Q: An arginine projects from a helix of the bacterial His-Xaa-Ser system protein HxsD, beside a strand of four consecutive valines. That patch is the site for a nanobody binder.

The target sequence is: MTTSMSDVVVVFSASVQSLGALQEAAYRLIGQASCHIDESDGRYVCRLSPSHLQIDGDELRTHFLNLVTDENLREKVGRETGRLRDVIVALAFGSLAERE

The starting nanobody is: EVQLVESGGGLVQAGGSLRLFCAASGFTVDDYLMSWLRQAPGKRREWVALILDDGFTGYADSVKDRFTISRDNAKNTVSLQMNSLKPEDTAIYFCARGYPPGDDVYTFEYKYWGQGTQVTVSS

How do they meet?

A: All structures and effects here come from a model's assessment of the interface, with nothing measured in a lab. Numbering runs sequentially along each chain, without an antibody scheme. The binder's CDR3 lies along the target's valine strand, V8 to V11, and reaches that arginine, R61. CDR2 covers the region around target R43, while framework residues meet target M5 to D7. Each mutant is compared with the parent, the best design so far, and mutations always refer to the binder.

Q: In CDR3, T107 hydrogen-bonds to the backbone of target V9 and touches V10 and R61, while F108 rests on V9. What does T107->N/F108->Y do?

A: It is predicted to bind about as well, so the parent stays. Y108 keeps the V9 contact, but N107 only grazes R61, and the binder's L52 and Y106 lose their packing. The contacts don't explain why this costs so little.

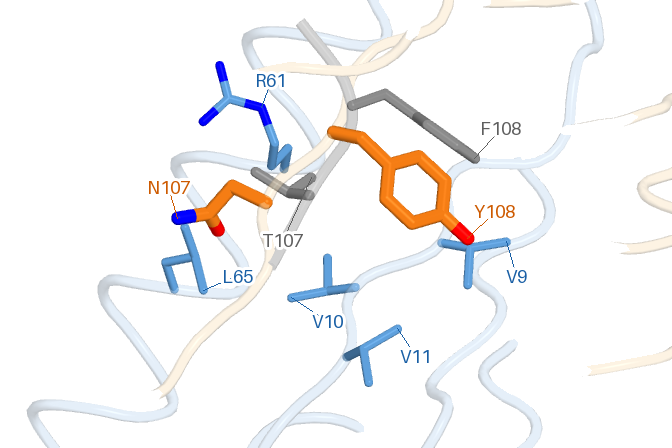
T107->N/F108->Y near target V9, V10 and R61, with old side chains gray, new ones orange and target residues blue. The close-ups each come from a single predicted structure, whose polar contacts are dashed; some don't hold up in repeat predictions, and the text doesn't count them.

Q: What about L33->W/F56->E/Y110->H?

A: L33 in CDR1 brushes target V11, F56 in CDR2 covers target S40, D41, R43 and V45, and Y110 in CDR3 touches target V8 and D58. The mutant is far less likely to bind, by the model, and has no reliable placement. A carboxylate near D41 may be unfavorable, but the three effects can't be separated.

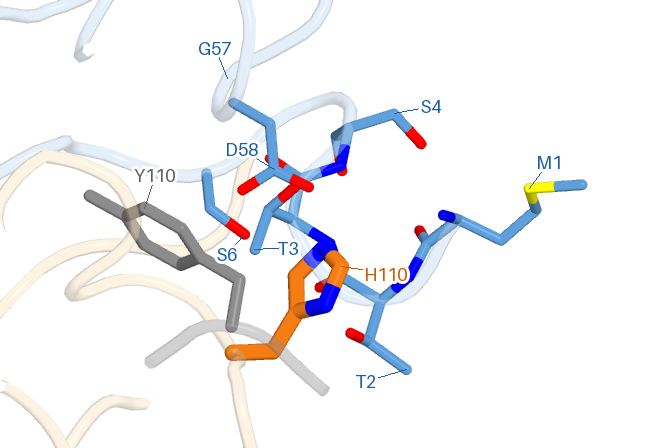
Y110->H laid onto the parent's pose, near target S6, G57 and D58.

Q: In CDR2, D53 has no lasting contact, while F56 has those four partners. How does D53->S/F56->S fare?

A: It is predicted to bind far worse, with no dependable complex to inspect. Serine is probably too small to cover the surface under the ring, though losing D53 could also alter the loop.

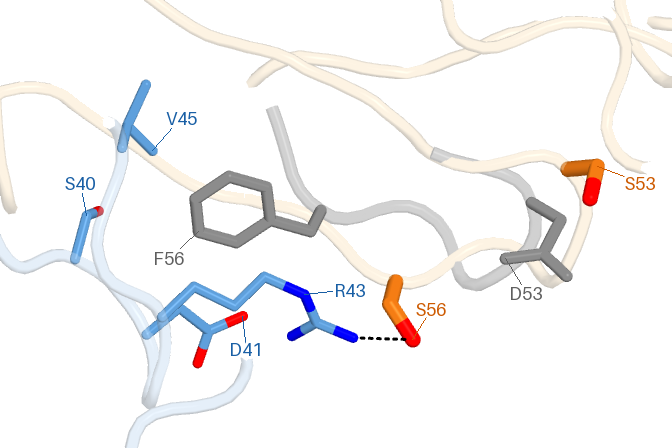
D53->S/F56->S with target S40, D41, R43 and V45.

Q: And D54->E/V105->M/Y106->D?

A: D54 in CDR2 forms a salt bridge with target R43. In CDR3, V105 touches target F12, and Y106 both lies against target V11 and pairs with its backbone. These mutations are expected to hurt badly, and the binder's position becomes uncertain. A charge beside the nonpolar V11 is one possible cause, and the two longer side chains are another.

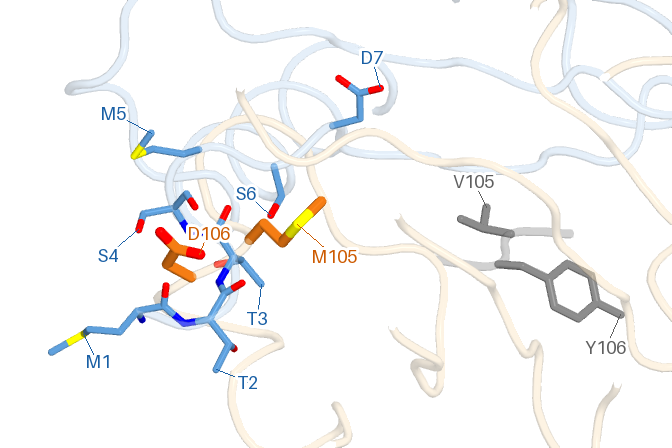
V105->M/Y106->D laid onto the parent's pose, with target M1 through D7.

Q: What if Y106->Q alone replaces that ring on target V11?

A: Predicted binding is essentially unchanged, and the parent stays. Q106 loses the packing but keeps the backbone hydrogen bond, which suggests the ring is dispensable here.

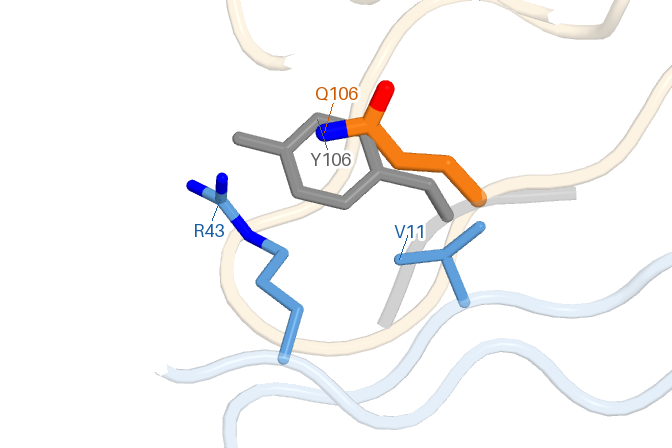
Y106->Q beside target V11 and R43.

Q: Y106->F/Y110->S changes the same residue, plus the tyrosine against target V8 and D58. What happens?

A: This mutant is predicted to bind more tightly and becomes the parent. F106 retains only the backbone bond to V11, while S110 hydrogen-bonds to D58. A small hydroxyl side chain may suit that acidic neighbor better than a ring does, although neither mutation is isolated.

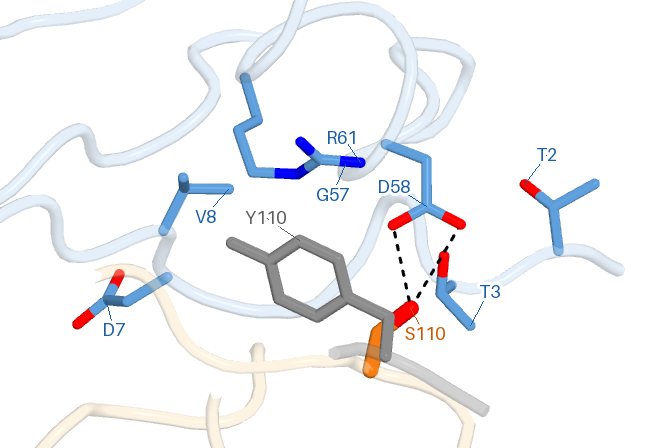
Y110->S near target V8, D58 and R61.

Q: With F56 over the target's S40 to V45 region and F106 paired with target V11, what comes of F56->D/F106->I?

A: The pair is predicted to diminish binding sharply, leaving no trustworthy arrangement. Aspartate removes a broad ring and brings negative charge near target D41, a plausible penalty, though I106 may contribute.

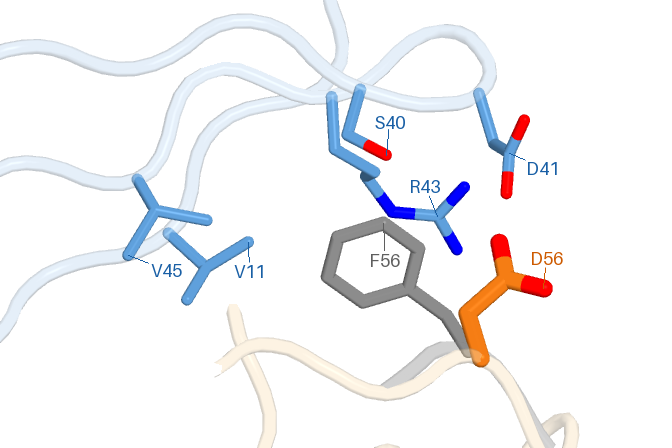
F56->D laid onto the parent's pose, near target S40, D41, R43 and V45.

Q: L52 and D54 in CDR2 both meet target R43, and T107 touches target V10 and R61. What about L52->V/D54->N/T107->N?

A: By the model, it is much less likely to bind, and its contacts can't be assigned. Since N107 is tolerated in an earlier mutant, suspicion falls on shortening L52 and removing the charge that pairs with R43.

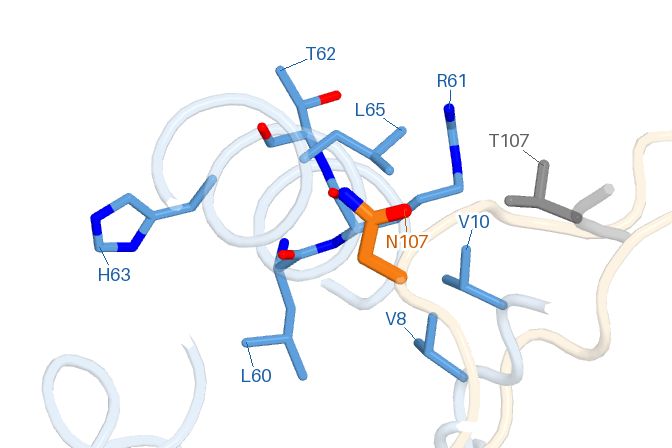
T107->N laid onto the parent's pose, near target V10, R61 and L65.

Q: How about L52->E/F56->S/V105->M?

A: L52 leans on target R43, F56 covers that arginine and its neighbors, and V105 touches target F12. The mutant is predicted to bind far more weakly, with no convincing orientation. Glutamate could in principle pair with R43, but lost nonpolar coverage may outweigh that. Every mutant replacing F56 fares badly, though always with other mutations present.

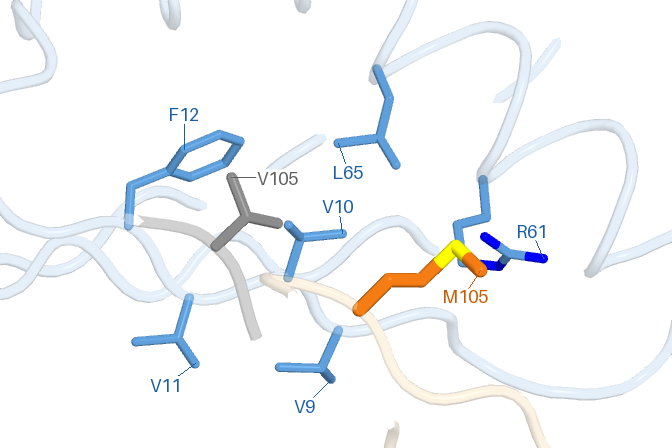
V105->M laid onto the parent's pose, near target V10, F12 and L65.

Q: In CDR3, D103 has no stable partner, F108 touches target V8 and V9, and S110 bonds to target D58. What does D103->I/F108->S/S110->D do?

A: It is expected neither to help nor to hurt, and isn't kept. S108 hydrogen-bonds to the V9 backbone through both its side chain and its main chain, while D110 puts like charges together at D58. The gain and the penalty may cancel.

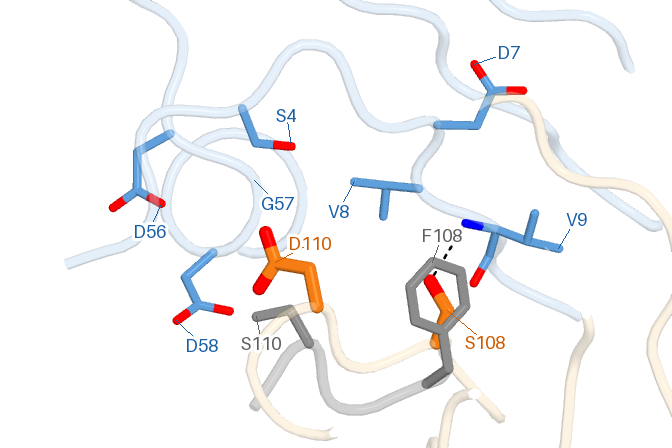
F108->S/S110->D near target V8, V9 and D58.

Q: G58->A/D103->G/E109->S changes one CDR2 and two CDR3 residues, none in steady contact with the target. Does it matter?

A: It is predicted to boost binding, and all three mutations carry forward. The binder's A58 now touches target V45, which framework W47 stops touching. The added methyl may fit that nonpolar spot well, but removing two negative charges or loosening CDR3 could also be responsible.

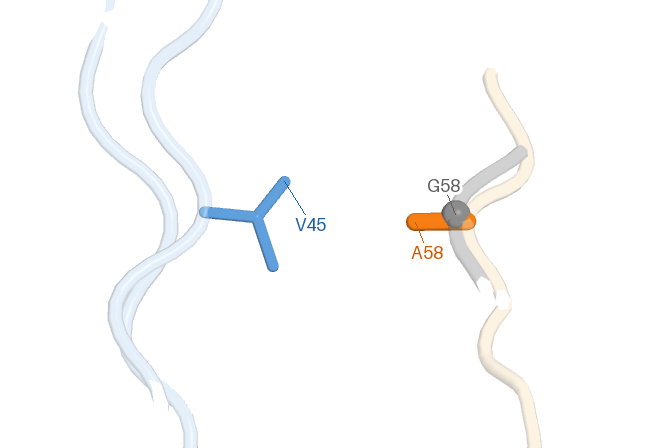
G58->A beside target V45.

Q: What of L52->F/F106->R/T107->V?

A: L52 touches target R43, and F106 pairs with target V11. In this parent, T107 nestles against target V10 and R61 and hydrogen-bonds to both R61 and the V9 backbone. The mutant is predicted to bind much worse, without a credible docking. Crowding at 52, a positive charge near R43 and the missing hydroxyl are all possible causes.

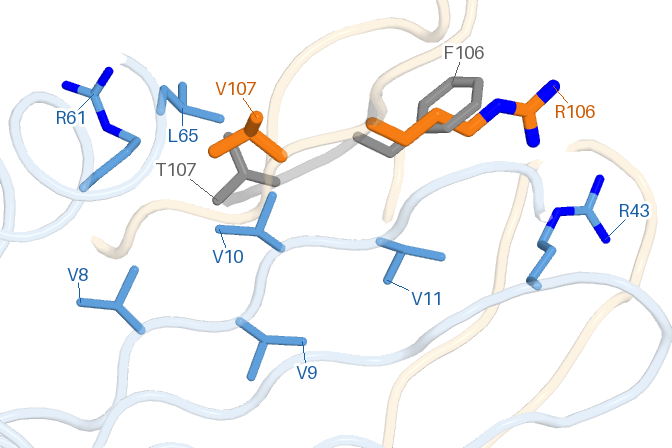
F106->R/T107->V with target V9, V11, R43 and R61.

Q: Suppose T107->M alone replaces that threonine between target V9, V10 and R61?

A: The mutant is predicted to bind more weakly. Methionine keeps the V10 and R61 packing and reaches target L65, but loses both hydrogen bonds. Extra nonpolar contact apparently can't substitute for a small polar side chain.

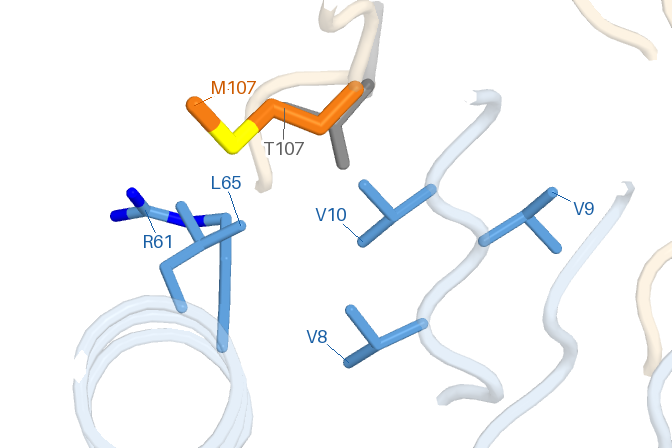
T107->M among target V9, V10, R61 and L65.

Q: F106->Y restores the starting residue where the backbone pairs with target V11. What is the effect?

A: It is predicted to bind better and becomes the parent. The V11 bond is unchanged, but elsewhere framework E46 gains a salt bridge to target R47, and S110 regains its bond to target D58. The added hydroxyl has no evident partner, so the benefit may come from a subtle shift in how the binder sits.

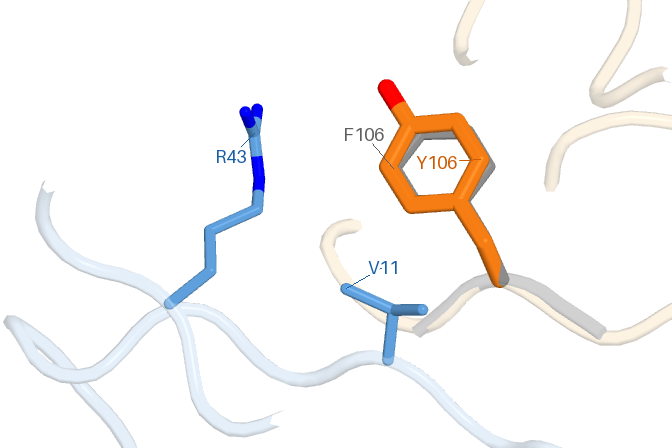
F106->Y beside target V11 and R43.

Q: D104 in CDR3 rests against V16 in a target loop. How does D104->I do?

A: That mutation is expected to hurt. I104 still touches V16, while binder W47 regains target V45 and binder F108 loses target V8. These contacts offer no clear explanation, though aspartate may better suit the shape or exposure of CDR3.

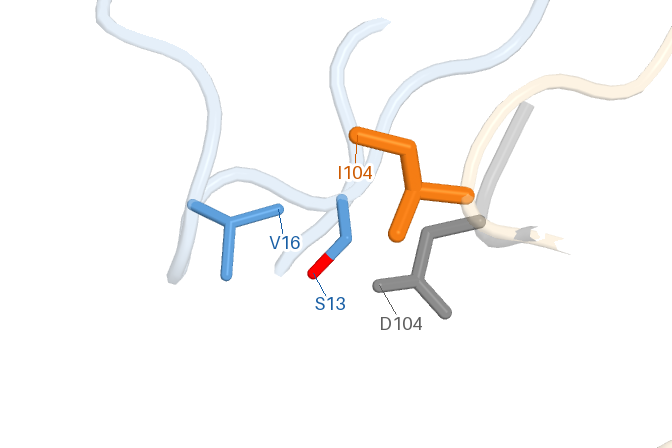
D104->I near target S13 and V16.

Q: And D104->I/T107->A/F108->D?

A: D104 touches target V16, T107 bonds to target V9 and touches V10 and R61, and F108 covers target V8 and V9. The combination is less likely to bind, by the model. I104 and D108 gain backbone bonds to target S13 and V9 respectively, but A107 keeps only R61, and binder E46 loses its salt bridge. I104 is unfavorable alone, so the share of the other two is unclear.

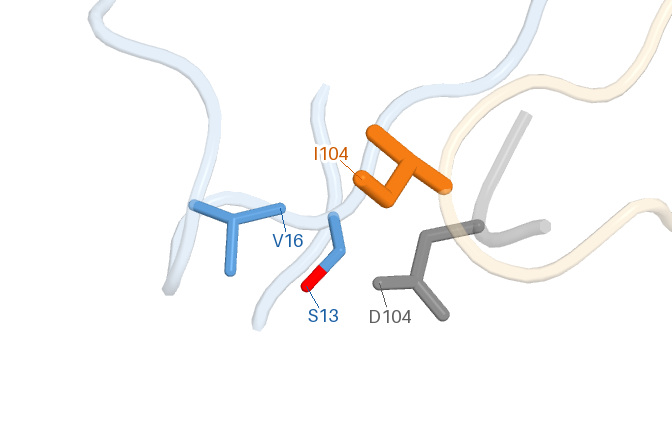
D104->I in the triple mutant, with target S13 and V16.

Q: F108->W enlarges the ring lying on target V8 and V9. What follows?

A: It is predicted to diminish binding. W108 keeps both valine contacts and adds a hydrogen bond from its backbone to target R61, so the contacts don't account for the decline. The larger ring may be harder to accommodate.

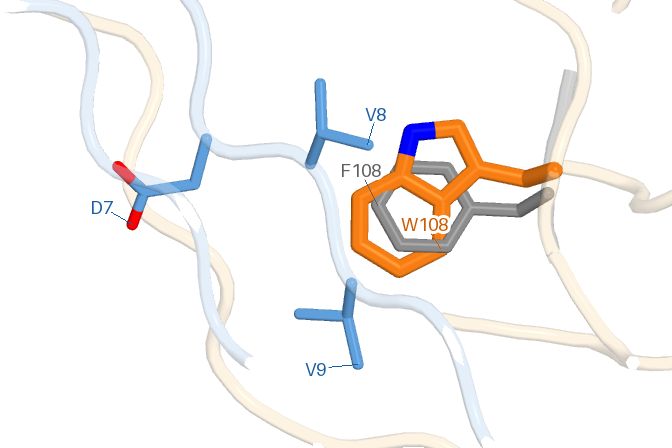
F108->W beside target D7, V8 and V9.

Q: What about F108->N, against those same valines?

A: It is about as likely to bind, by the model, so the parent stays. N108 still touches both, pairs its backbone with target V9, and bonds through its side chain to the backbones of target D7 and V9. Binder Y99 loses its bond to target R61. The new polar contacts may make up for the ring.

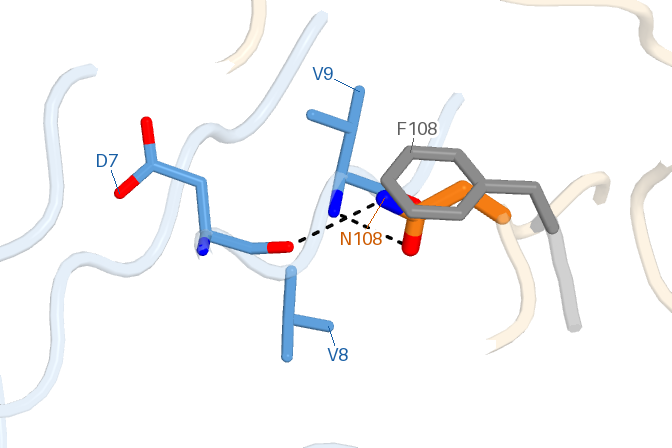
F108->N beside target D7, V8 and V9.

Q: T107 bonds to the target's V9 backbone and touches V10 and R61. What does T107->I do?

A: This mutant is predicted to bind worse. I107 keeps only the R61 contact. Nearby, binder Y99 loses its R61 bond, F108 trades packing on target V8 for a backbone bond to V9, and S109 takes over from S110 at target D58. Isoleucine is branched like threonine, so its bulk or lack of polarity is the likelier problem.

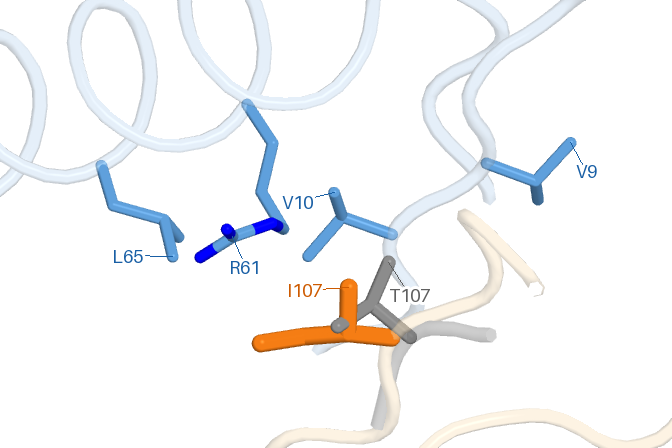
T107->I among target V9, V10, R61 and L65.

Q: Which design comes out best overall?

A: The one carrying G58->A/D103->G/E109->S/Y110->S, with Y106 restored. It is predicted to bind far better than the start, and its modelled interface is moderately confident.

Its sequence is: EVQLVESGGGLVQAGGSLRLFCAASGFTVDDYLMSWLRQAPGKRREWVALILDDGFTAYADSVKDRFTISRDNAKNTVSLQMNSLKPEDTAIYFCARGYPPGGDVYTFSSKYWGQGTQVTVSS

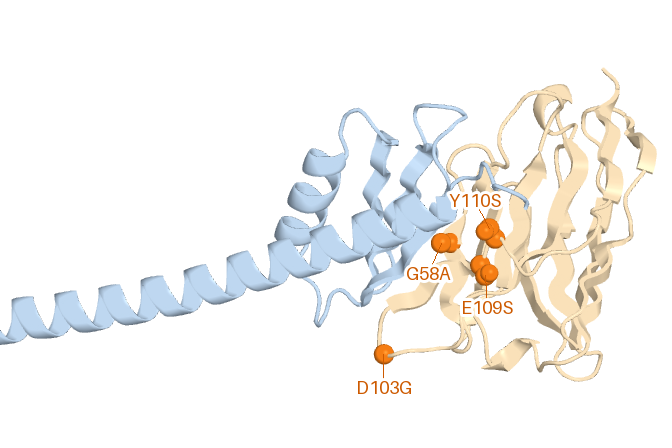
The whole final complex, with the target pale blue, the binder pale orange and side chains that differ from the start as orange spheres.

Q: So what does this target want from a binder?

A: The predictions favor a CDR3 that hydrogen-bonds along the target's valine strand, with V105 against target F12 and Y99 against target R61. Binder position 107 suits a small polar residue: threonine is retained, and asparagine is tolerated in one combination. Tyrosine is preferred to phenylalanine at 106, and aspartate to isoleucine at 104. Position 108 accepts phenylalanine or asparagine, and serine at 110 offers target D58 a hydrogen bond.

In CDR2, they favor keeping nonpolar L52, acidic D54 and aromatic F56 around target R43, with a small A58 against target V45, although that evidence comes entirely from combined mutations. Framework R44 to W47 completes the modelled interface through backbone bonds and a salt bridge. The predictions argue against small or acidic replacements for F56, larger nonpolar side chains at 107 and tryptophan at 108.